The target was a DUF551 domain-containing protein from Megasphaera.

Target sequence: MRWVDVRECLPDTADRVLVAMYVRAVKPVIAVGQYHGTYWIVDEYSRPVRLNEVQYWDPIPAIPHERKAEREEKHYD

Starting antibody Fv, numbered sequentially along each chain: VH: QVQLVQSGAEVKKPGASVKVSCKASGYTFTDYDMHWVRQAPGQGLEWIGEFFVGVGYANYNEKFKSKATMTVDTSTNTAYMELSSLRSEDTAVYYCASALVIRGQTLLAYWGQGTLVTVSS VL: DIQMTQSPSSLSASVGDRVTITCSASSSDVDAYWYQQKPGKAPKLLIYDASKLQSGVPSRFSGSGSGTDYTFTISSLQPEDIATYYCQQDWDLPLTFGQGTKVEIK

Predicted starting complex, target first:
């Protein structure tokens, strides 16, 4: 997993992504969010999240159950 | 070209209210945040708040949360700020500013011409 | 609230002089913004992210700094640079500005 700095690159506004959020000298928060151009919508928040509240993002990993199901079918077929 | 045109100067008595308008053009109004900043005569700049036009949400400077109300009318691409219970210390030029985003940073890049609100008895 | 403290509050210099304005933040890791305001006009953004020039801003303007200490420089003062200059932070709400530095020509 390789976190992308929001100051280098921002995700497509159609994509849901993992976001990393820091509050000064506290543990980072990881959540699912979506970039909206001038703010973020983050699942854990009832308000828009300001751009500088998110420091990093990462694509949501593919769910492996489809790959596992395909391997099991091929193996037993 | 981006342009913010504000309503004209106002003279009010203490205790009155005023509503300042800021008409935006040259960009998609719902895509950008609107900020309000004031400047008392001979003084510095003071941030009042920001309004996320696309979602209809306001963050206020705590100092102004009981004084200012920010709204928008997306059918006319116009932002409004209403100031209530005016006092003489509310005499200032009030600016709207539209945010530009560059590399995840919010820049107050476009400013209205300012609206002088004078509060005197 | 993050306090931005500018120094000096005013200065006079000659055309061609190097002018330096400083801004100290009460919290570390703010990203300073710098504005120019001419009399009777709205502020104009010159510098963002401490050191990046806004489009259309002359190259004689520059910014630097990190942590709590930020510097704004005019390498060769011109007559049209008579203005008040403000630093600003957008790290935490409320957004805050320095008190301003008035620049005049001798």

Every structure and every effect on binding described here came from computation, and none was measured in an experiment.

The first design changed F to Q at heavy position 52 and L to M at light position 93, and it was a far poorer predicted binder than the starting reference. Heavy F52 had rested against target Y39 and P48, and light L93 against target R50. The variant could not be placed reliably, so its contacts were unknown, but polar glutamine may have been a poor substitute for a phenyl ring on that patch.

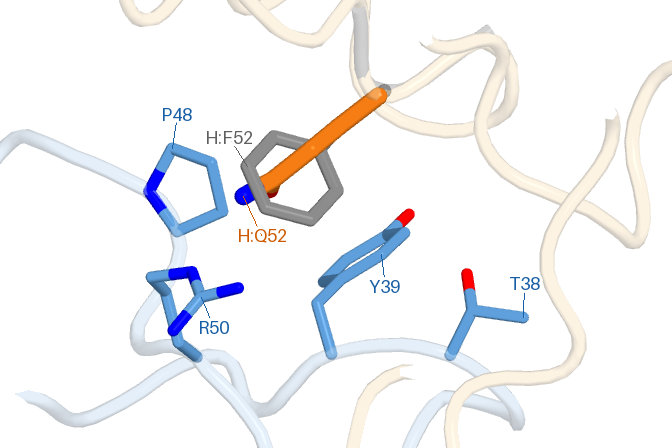
Heavy F to Q at position 52, laid onto the earlier pose near target T38, Y39, P48 and R50, with the old side chain gray, the new one orange and the target blue. In every panel, a dashed line is a polar contact in that particular model; the description keeps to bonds found in a majority of the models.

Y to D at heavy position 57, together with S to T at light position 27, made the modelled interaction much weaker. Heavy Y57 had lain against target R47 and P48, while light S27 had no lasting contact. No dependable pose emerged. Aspartate might seem a natural partner for arginine, but it lacks the broad face that tyrosine can lay against a neighbor.

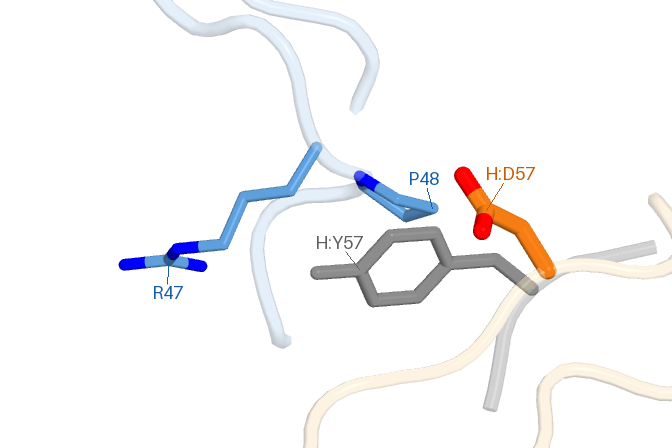
Heavy Y to D at position 57, with target R47 and P48.

Pairing Y to D at heavy position 57 with R to K at heavy position 103 was computed to be unfavorable. Heavy R103 had packed against target R7, and the new binding arrangement was uncertain. Both designs with heavy D57 had fallen behind, which cast suspicion on the loss of the ring, though neither tested it alone.

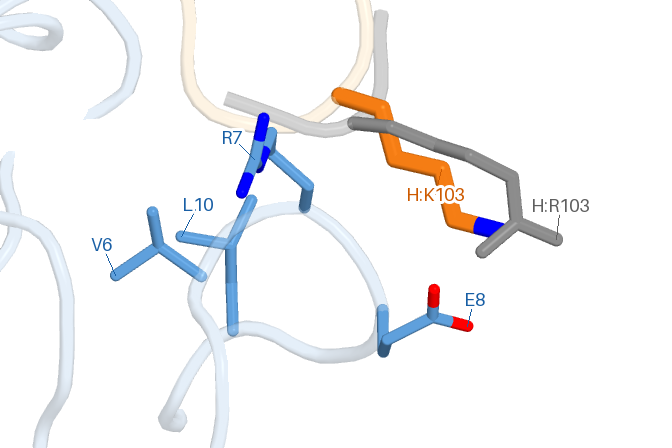
Heavy R to K at position 103, with target V6, R7, E8 and L10.

A lone substitution, L to V at heavy position 100, gave a better predicted binder and became the reference. Neither residue kept a consistent contact with the target, so the contacts did not explain the gain. The shorter, branched valine may have influenced the shape of the third heavy loop.

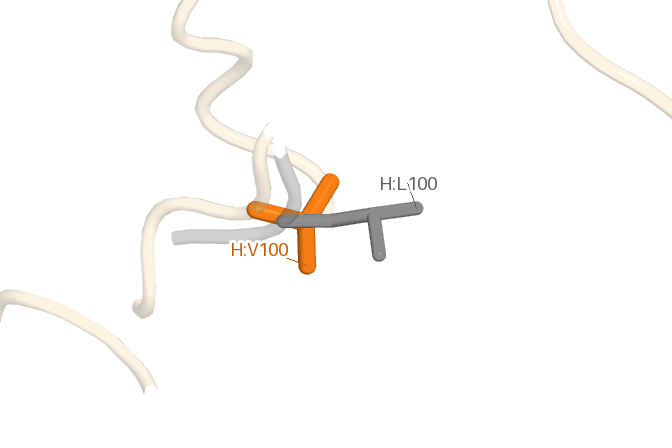
Heavy L to V at position 100, with no target residue near enough to draw.

Changing D to K at heavy position 33 and V to I at heavy position 101 was computed to be highly unfavorable. Heavy D33 had hydrogen-bonded to target T38 and packed against it, while heavy V101 had sat against target T38 and L51. The variant had no trustworthy pose. Lysine cannot accept a hydrogen bond as aspartate does, and two larger side chains may have crowded the threonine.

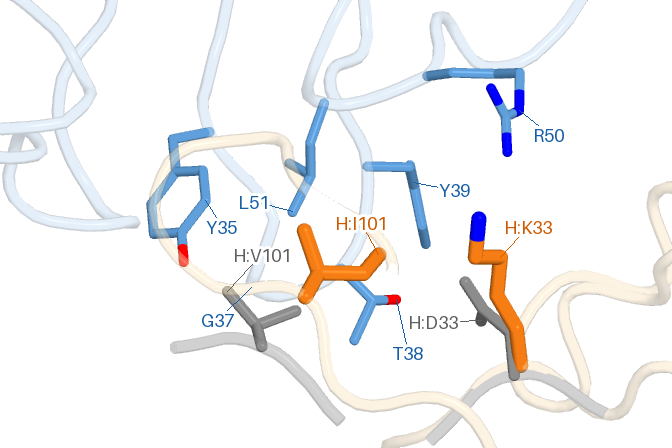
Heavy D to K at position 33 and V to I at position 101, laid onto the earlier pose near target T38, R50 and L51.

With G to A at heavy position 104 and W to L at light position 91, the modelled interaction got stronger, and both were carried forward. Heavy G104 had only grazed target V6, L10 and L51, whereas alanine packed against V6 and L10. Light W91 had been brushing target R24 and N52, and leucine made a backbone hydrogen bond to N52. A methyl group plausibly suited the small hydrophobic patch, but either substitution could have supplied the gain.

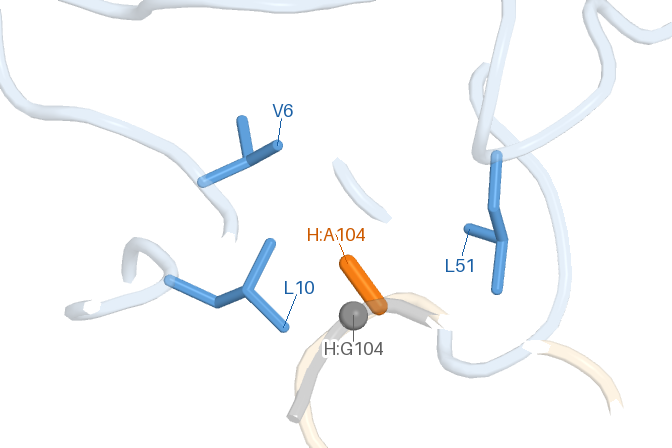
Heavy G to A at position 104, with target V6, L10 and L51.

The next design combined Y to H at heavy position 57 with D to P at light position 90 and was a poorer predicted binder. Histidine still met target P48 but lost the tyrosine's contact with target R47. Proline retained a backbone hydrogen bond to target N52 but gave up the aspartate's salt bridge with target R50. A new salt bridge between light D29 and target R24 apparently did not make up for those losses.

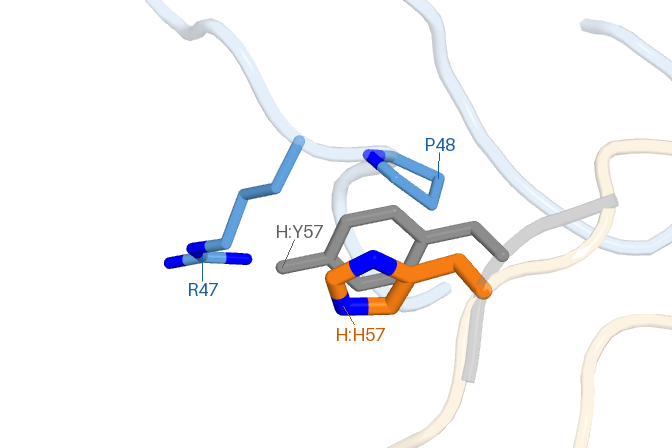
Heavy Y to H at position 57, with target R47 and P48.

Substituting D to Y at heavy position 33 and R to W at heavy position 103 sharply weakened the modelled interaction. In the reference, heavy D33 hydrogen-bonded to target T38, and heavy R103 skimmed target V6, R7 and E8. The new pose was too uncertain to interpret. Either bulky ring might have been hard to fit, and this was another setback in which heavy D33 had been replaced.

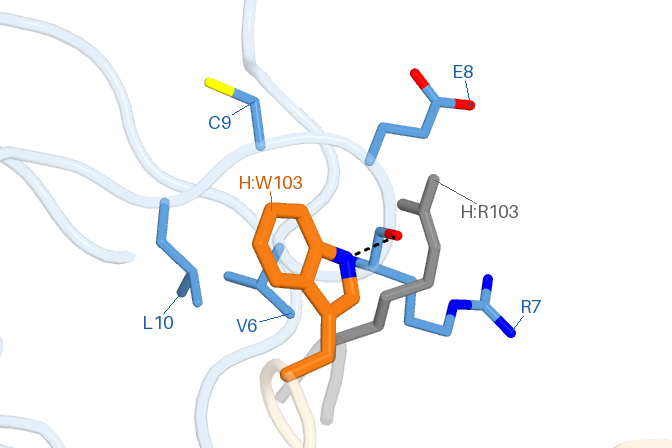
Heavy R to W at position 103, with target residues V6 through L10.

F to R at heavy position 52, alongside R to K at heavy position 103, produced a much poorer predicted binder. Heavy F52 had covered target Y39 and P48, while heavy R103 had only light contact around target R7. No reliable complex was obtained. One possible cause was that arginine put a positive charge on a largely nonpolar patch close to target R50.

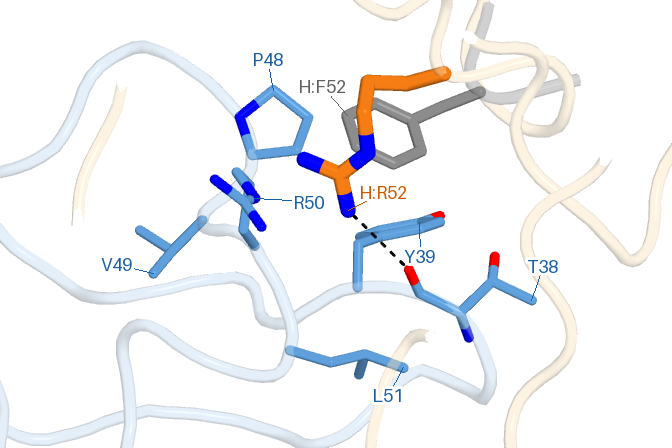
Heavy F to R at position 52, with target Y39, P48, R50 and their neighbors.

F to P at heavy position 52 with D to S at light position 49 was computed to be strongly unfavorable. These substitutions removed the ring that met target Y39 and P48 and a carboxylate that formed a salt bridge with target R7. Proline also restricts the backbone and could have bent the loop. Without a credible pose, the cause remained open.

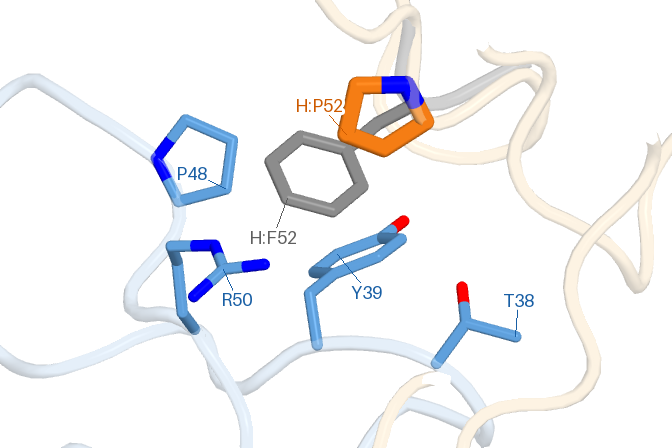
Heavy F to P at position 52, laid onto the earlier pose near target T38, Y39, P48 and R50.

Y to F at heavy position 32 and G to S at heavy position 54 left predicted binding about the same, and the reference stayed. Serine turned the glycine's marginal contact with target Y39 into a hydrogen bond, while phenylalanine lost the tyrosine's faint contact with target T38. Elsewhere, heavy E50 stopped packing against target R50, and heavy V55 against target P48. The new bond may have been offset by that looser fit.

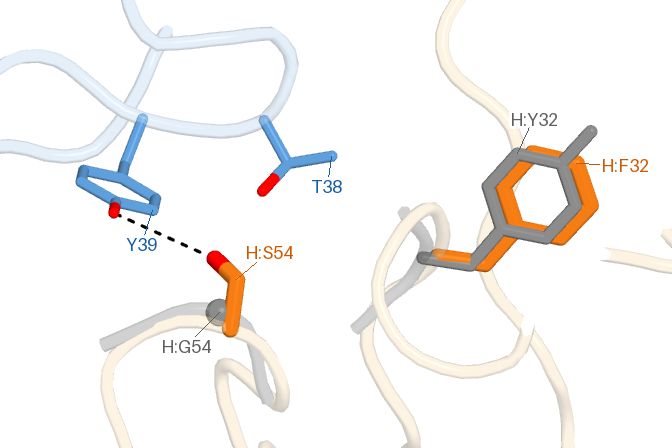
Heavy G to S at position 54 and Y to F at position 32, with target T38 and Y39.

On its own, A to V at heavy position 104 made the modelled interaction weaker. Valine met target V6 and L10 just as alanine had, and heavy R103 even gained a hydrogen bond to the backbone of target E8. The contacts therefore did not account for the decline. Valine's extra bulk and branching may have strained the loop while reaching no new partners.

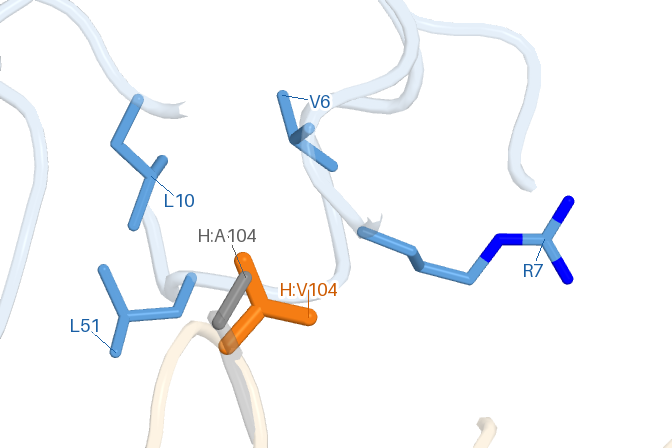
Heavy A to V at position 104, with target V6, R7, L10 and L51.

Y to R at heavy position 32, combined with T to E at heavy position 106, was computed to be favorable, and this design became the reference. Arginine only brushed target T38, as tyrosine had. Glutamate lightly touched target T38 and L51, where threonine had reached just L51. Such small differences offered no clear explanation, although an added negative charge might have suited this arginine-rich face of the target.

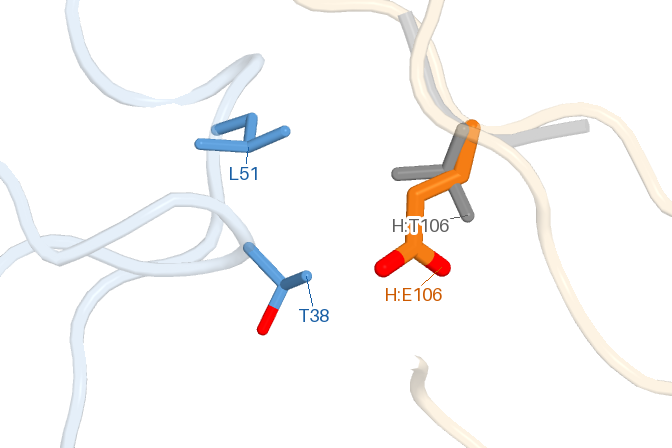
Heavy T to E at position 106, with target T38 and L51.

Changing D to Q at light position 90 and D to W at light position 92 yielded a far poorer predicted binder. Glutamine made backbone hydrogen bonds to target R50 and N52, but the salt bridge with R50 was gone. Tryptophan packed against target R24, where light D92 had no stable contact in this reference. Removing two negative charges near target arginines probably cost more than the new contacts returned.

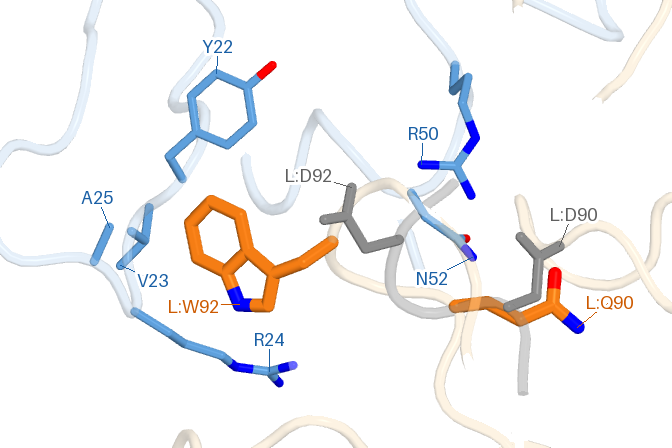
Light D to Q at position 90 and D to W at position 92, with target R24, R50, N52 and nearby residues.

The modelled interaction grew stronger with G to K at heavy position 54 and K to Y at light position 52, and both joined the reference. The heavy-chain lysine grazed target H36 as well as Y39, which glycine had already brushed. Light position 52 had no persistent contact before or after. Heavy R103 also came close to the like charge of target R7, normally a drawback, so the contacts left this gain unexplained.

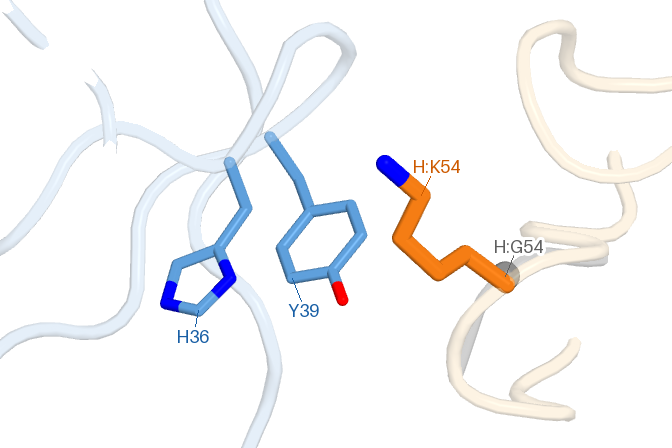
Heavy G to K at position 54, with target H36 and Y39.

F to L at heavy position 52 and Q to L at heavy position 105 were together computed to be roughly neutral, and neither was kept. Heavy L52 preserved the packing against target Y39 and P48. Heavy L105 settled against target R7, where glutamine had only skimmed R7 and L51, while heavy E50 lost its packing against target R50. Set beside the glutamine, arginine and proline designs, this suggested that heavy position 52 needed a sizeable hydrophobic side chain, though not necessarily an aromatic one.

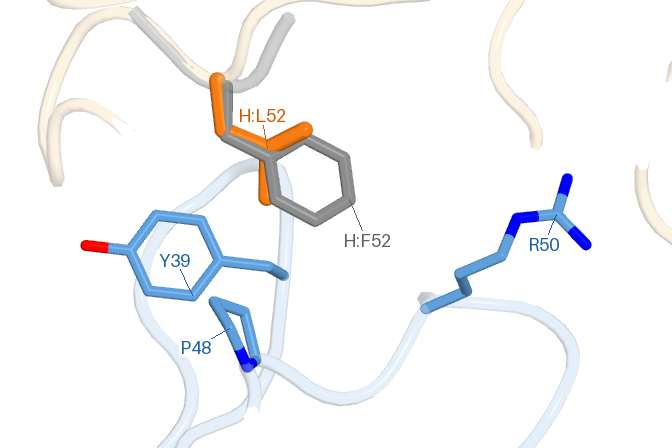
Heavy F to L at position 52, with target Y39, P48 and R50.

V to Y at heavy position 101 with Q to E at heavy position 105 gave a poorer predicted binder. Tyrosine packed against target T38 and L51 as valine had, and glutamate only grazed target R7, without a salt bridge. Heavy E106 gained a salt bridge with target R50, but heavy D33 lost its hydrogen bond and packing with target T38, and heavy A104 lost target L10. The larger ring may have pushed its neighbors out of place.

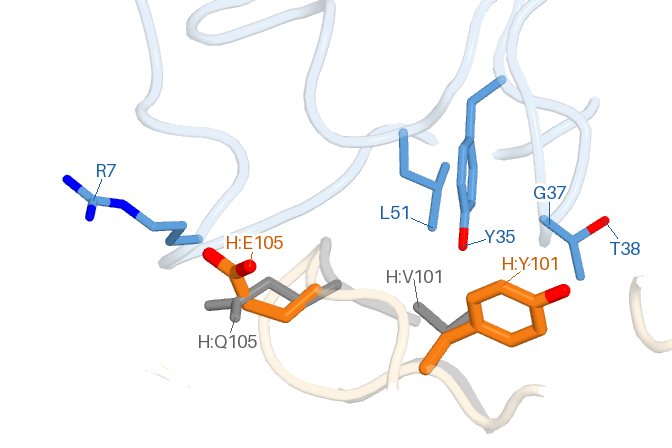
Heavy V to Y at position 101 and Q to E at position 105, with target R7, Y35, G37, T38 and L51.

The best design overall carried Y to R at position 32, G to K at 54, L to V at 100, G to A at 104 and T to E at 106 in the heavy chain, plus K to Y at 52 and W to L at 91 in the light chain. It was a far better predicted binder than the start, with a moderately confident modelled interface.

Final sequence: VH: QVQLVQSGAEVKKPGASVKVSCKASGYTFTDRDMHWVRQAPGQGLEWIGEFFVKVGYANYNEKFKSKATMTVDTSTNTAYMELSSLRSEDTAVYYCASAVVIRAQELLAYWGQGTLVTVSS VL: DIQMTQSPSSLSASVGDRVTITCSASSSDVDAYWYQQKPGKAPKLLIYDASYLQSGVPSRFSGSGSGTDYTFTISSLQPEDIATYYCQQDLDLPLTFGQGTKVEIK

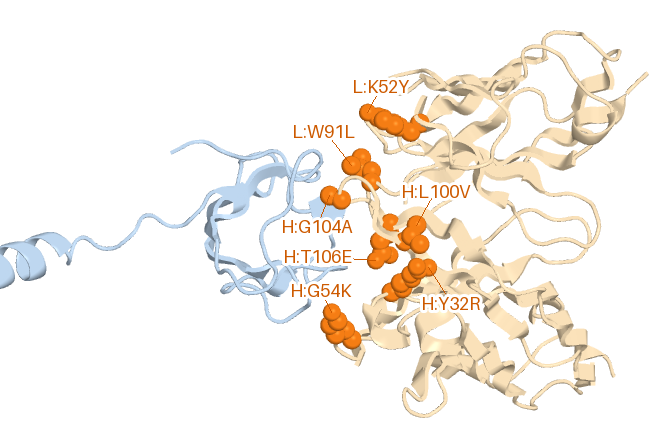
The whole final complex, with the target pale blue, the binder pale orange and side chains that differ from the start as orange spheres.

For this target, the predictions favored acidic side chains facing its arginines. In the final model, light D31 and D49 paired with target R7, heavy E50 and light D90 with target R50, and light D92 with target R24, although that last bridge came and went between models. Light D90 also made a backbone hydrogen bond to target N52, and light L93 packed against target R50.

The predictions also favored hydrophobic cover for target Y39 and P48, supplied by heavy F52 or leucine, with heavy V55 against Y39 and the ring of heavy Y57 across target R47 and P48. Compact residues suited the rest: heavy D33 hydrogen-bonding to target T38, heavy V101 against target T38 and L51, and heavy A104 against target V6 and L10.

The changes to avoid were polar residues or proline at heavy position 52, loss of the tyrosine at heavy 57, loss of the charge at light 90, and extra bulk at heavy 33, 101 or 104. Only the warning at heavy 104 rested on an isolated substitution, and the others were inferred from pairs. The predicted gains came from residues that had little contact in the reference, while the main anchors stayed in place.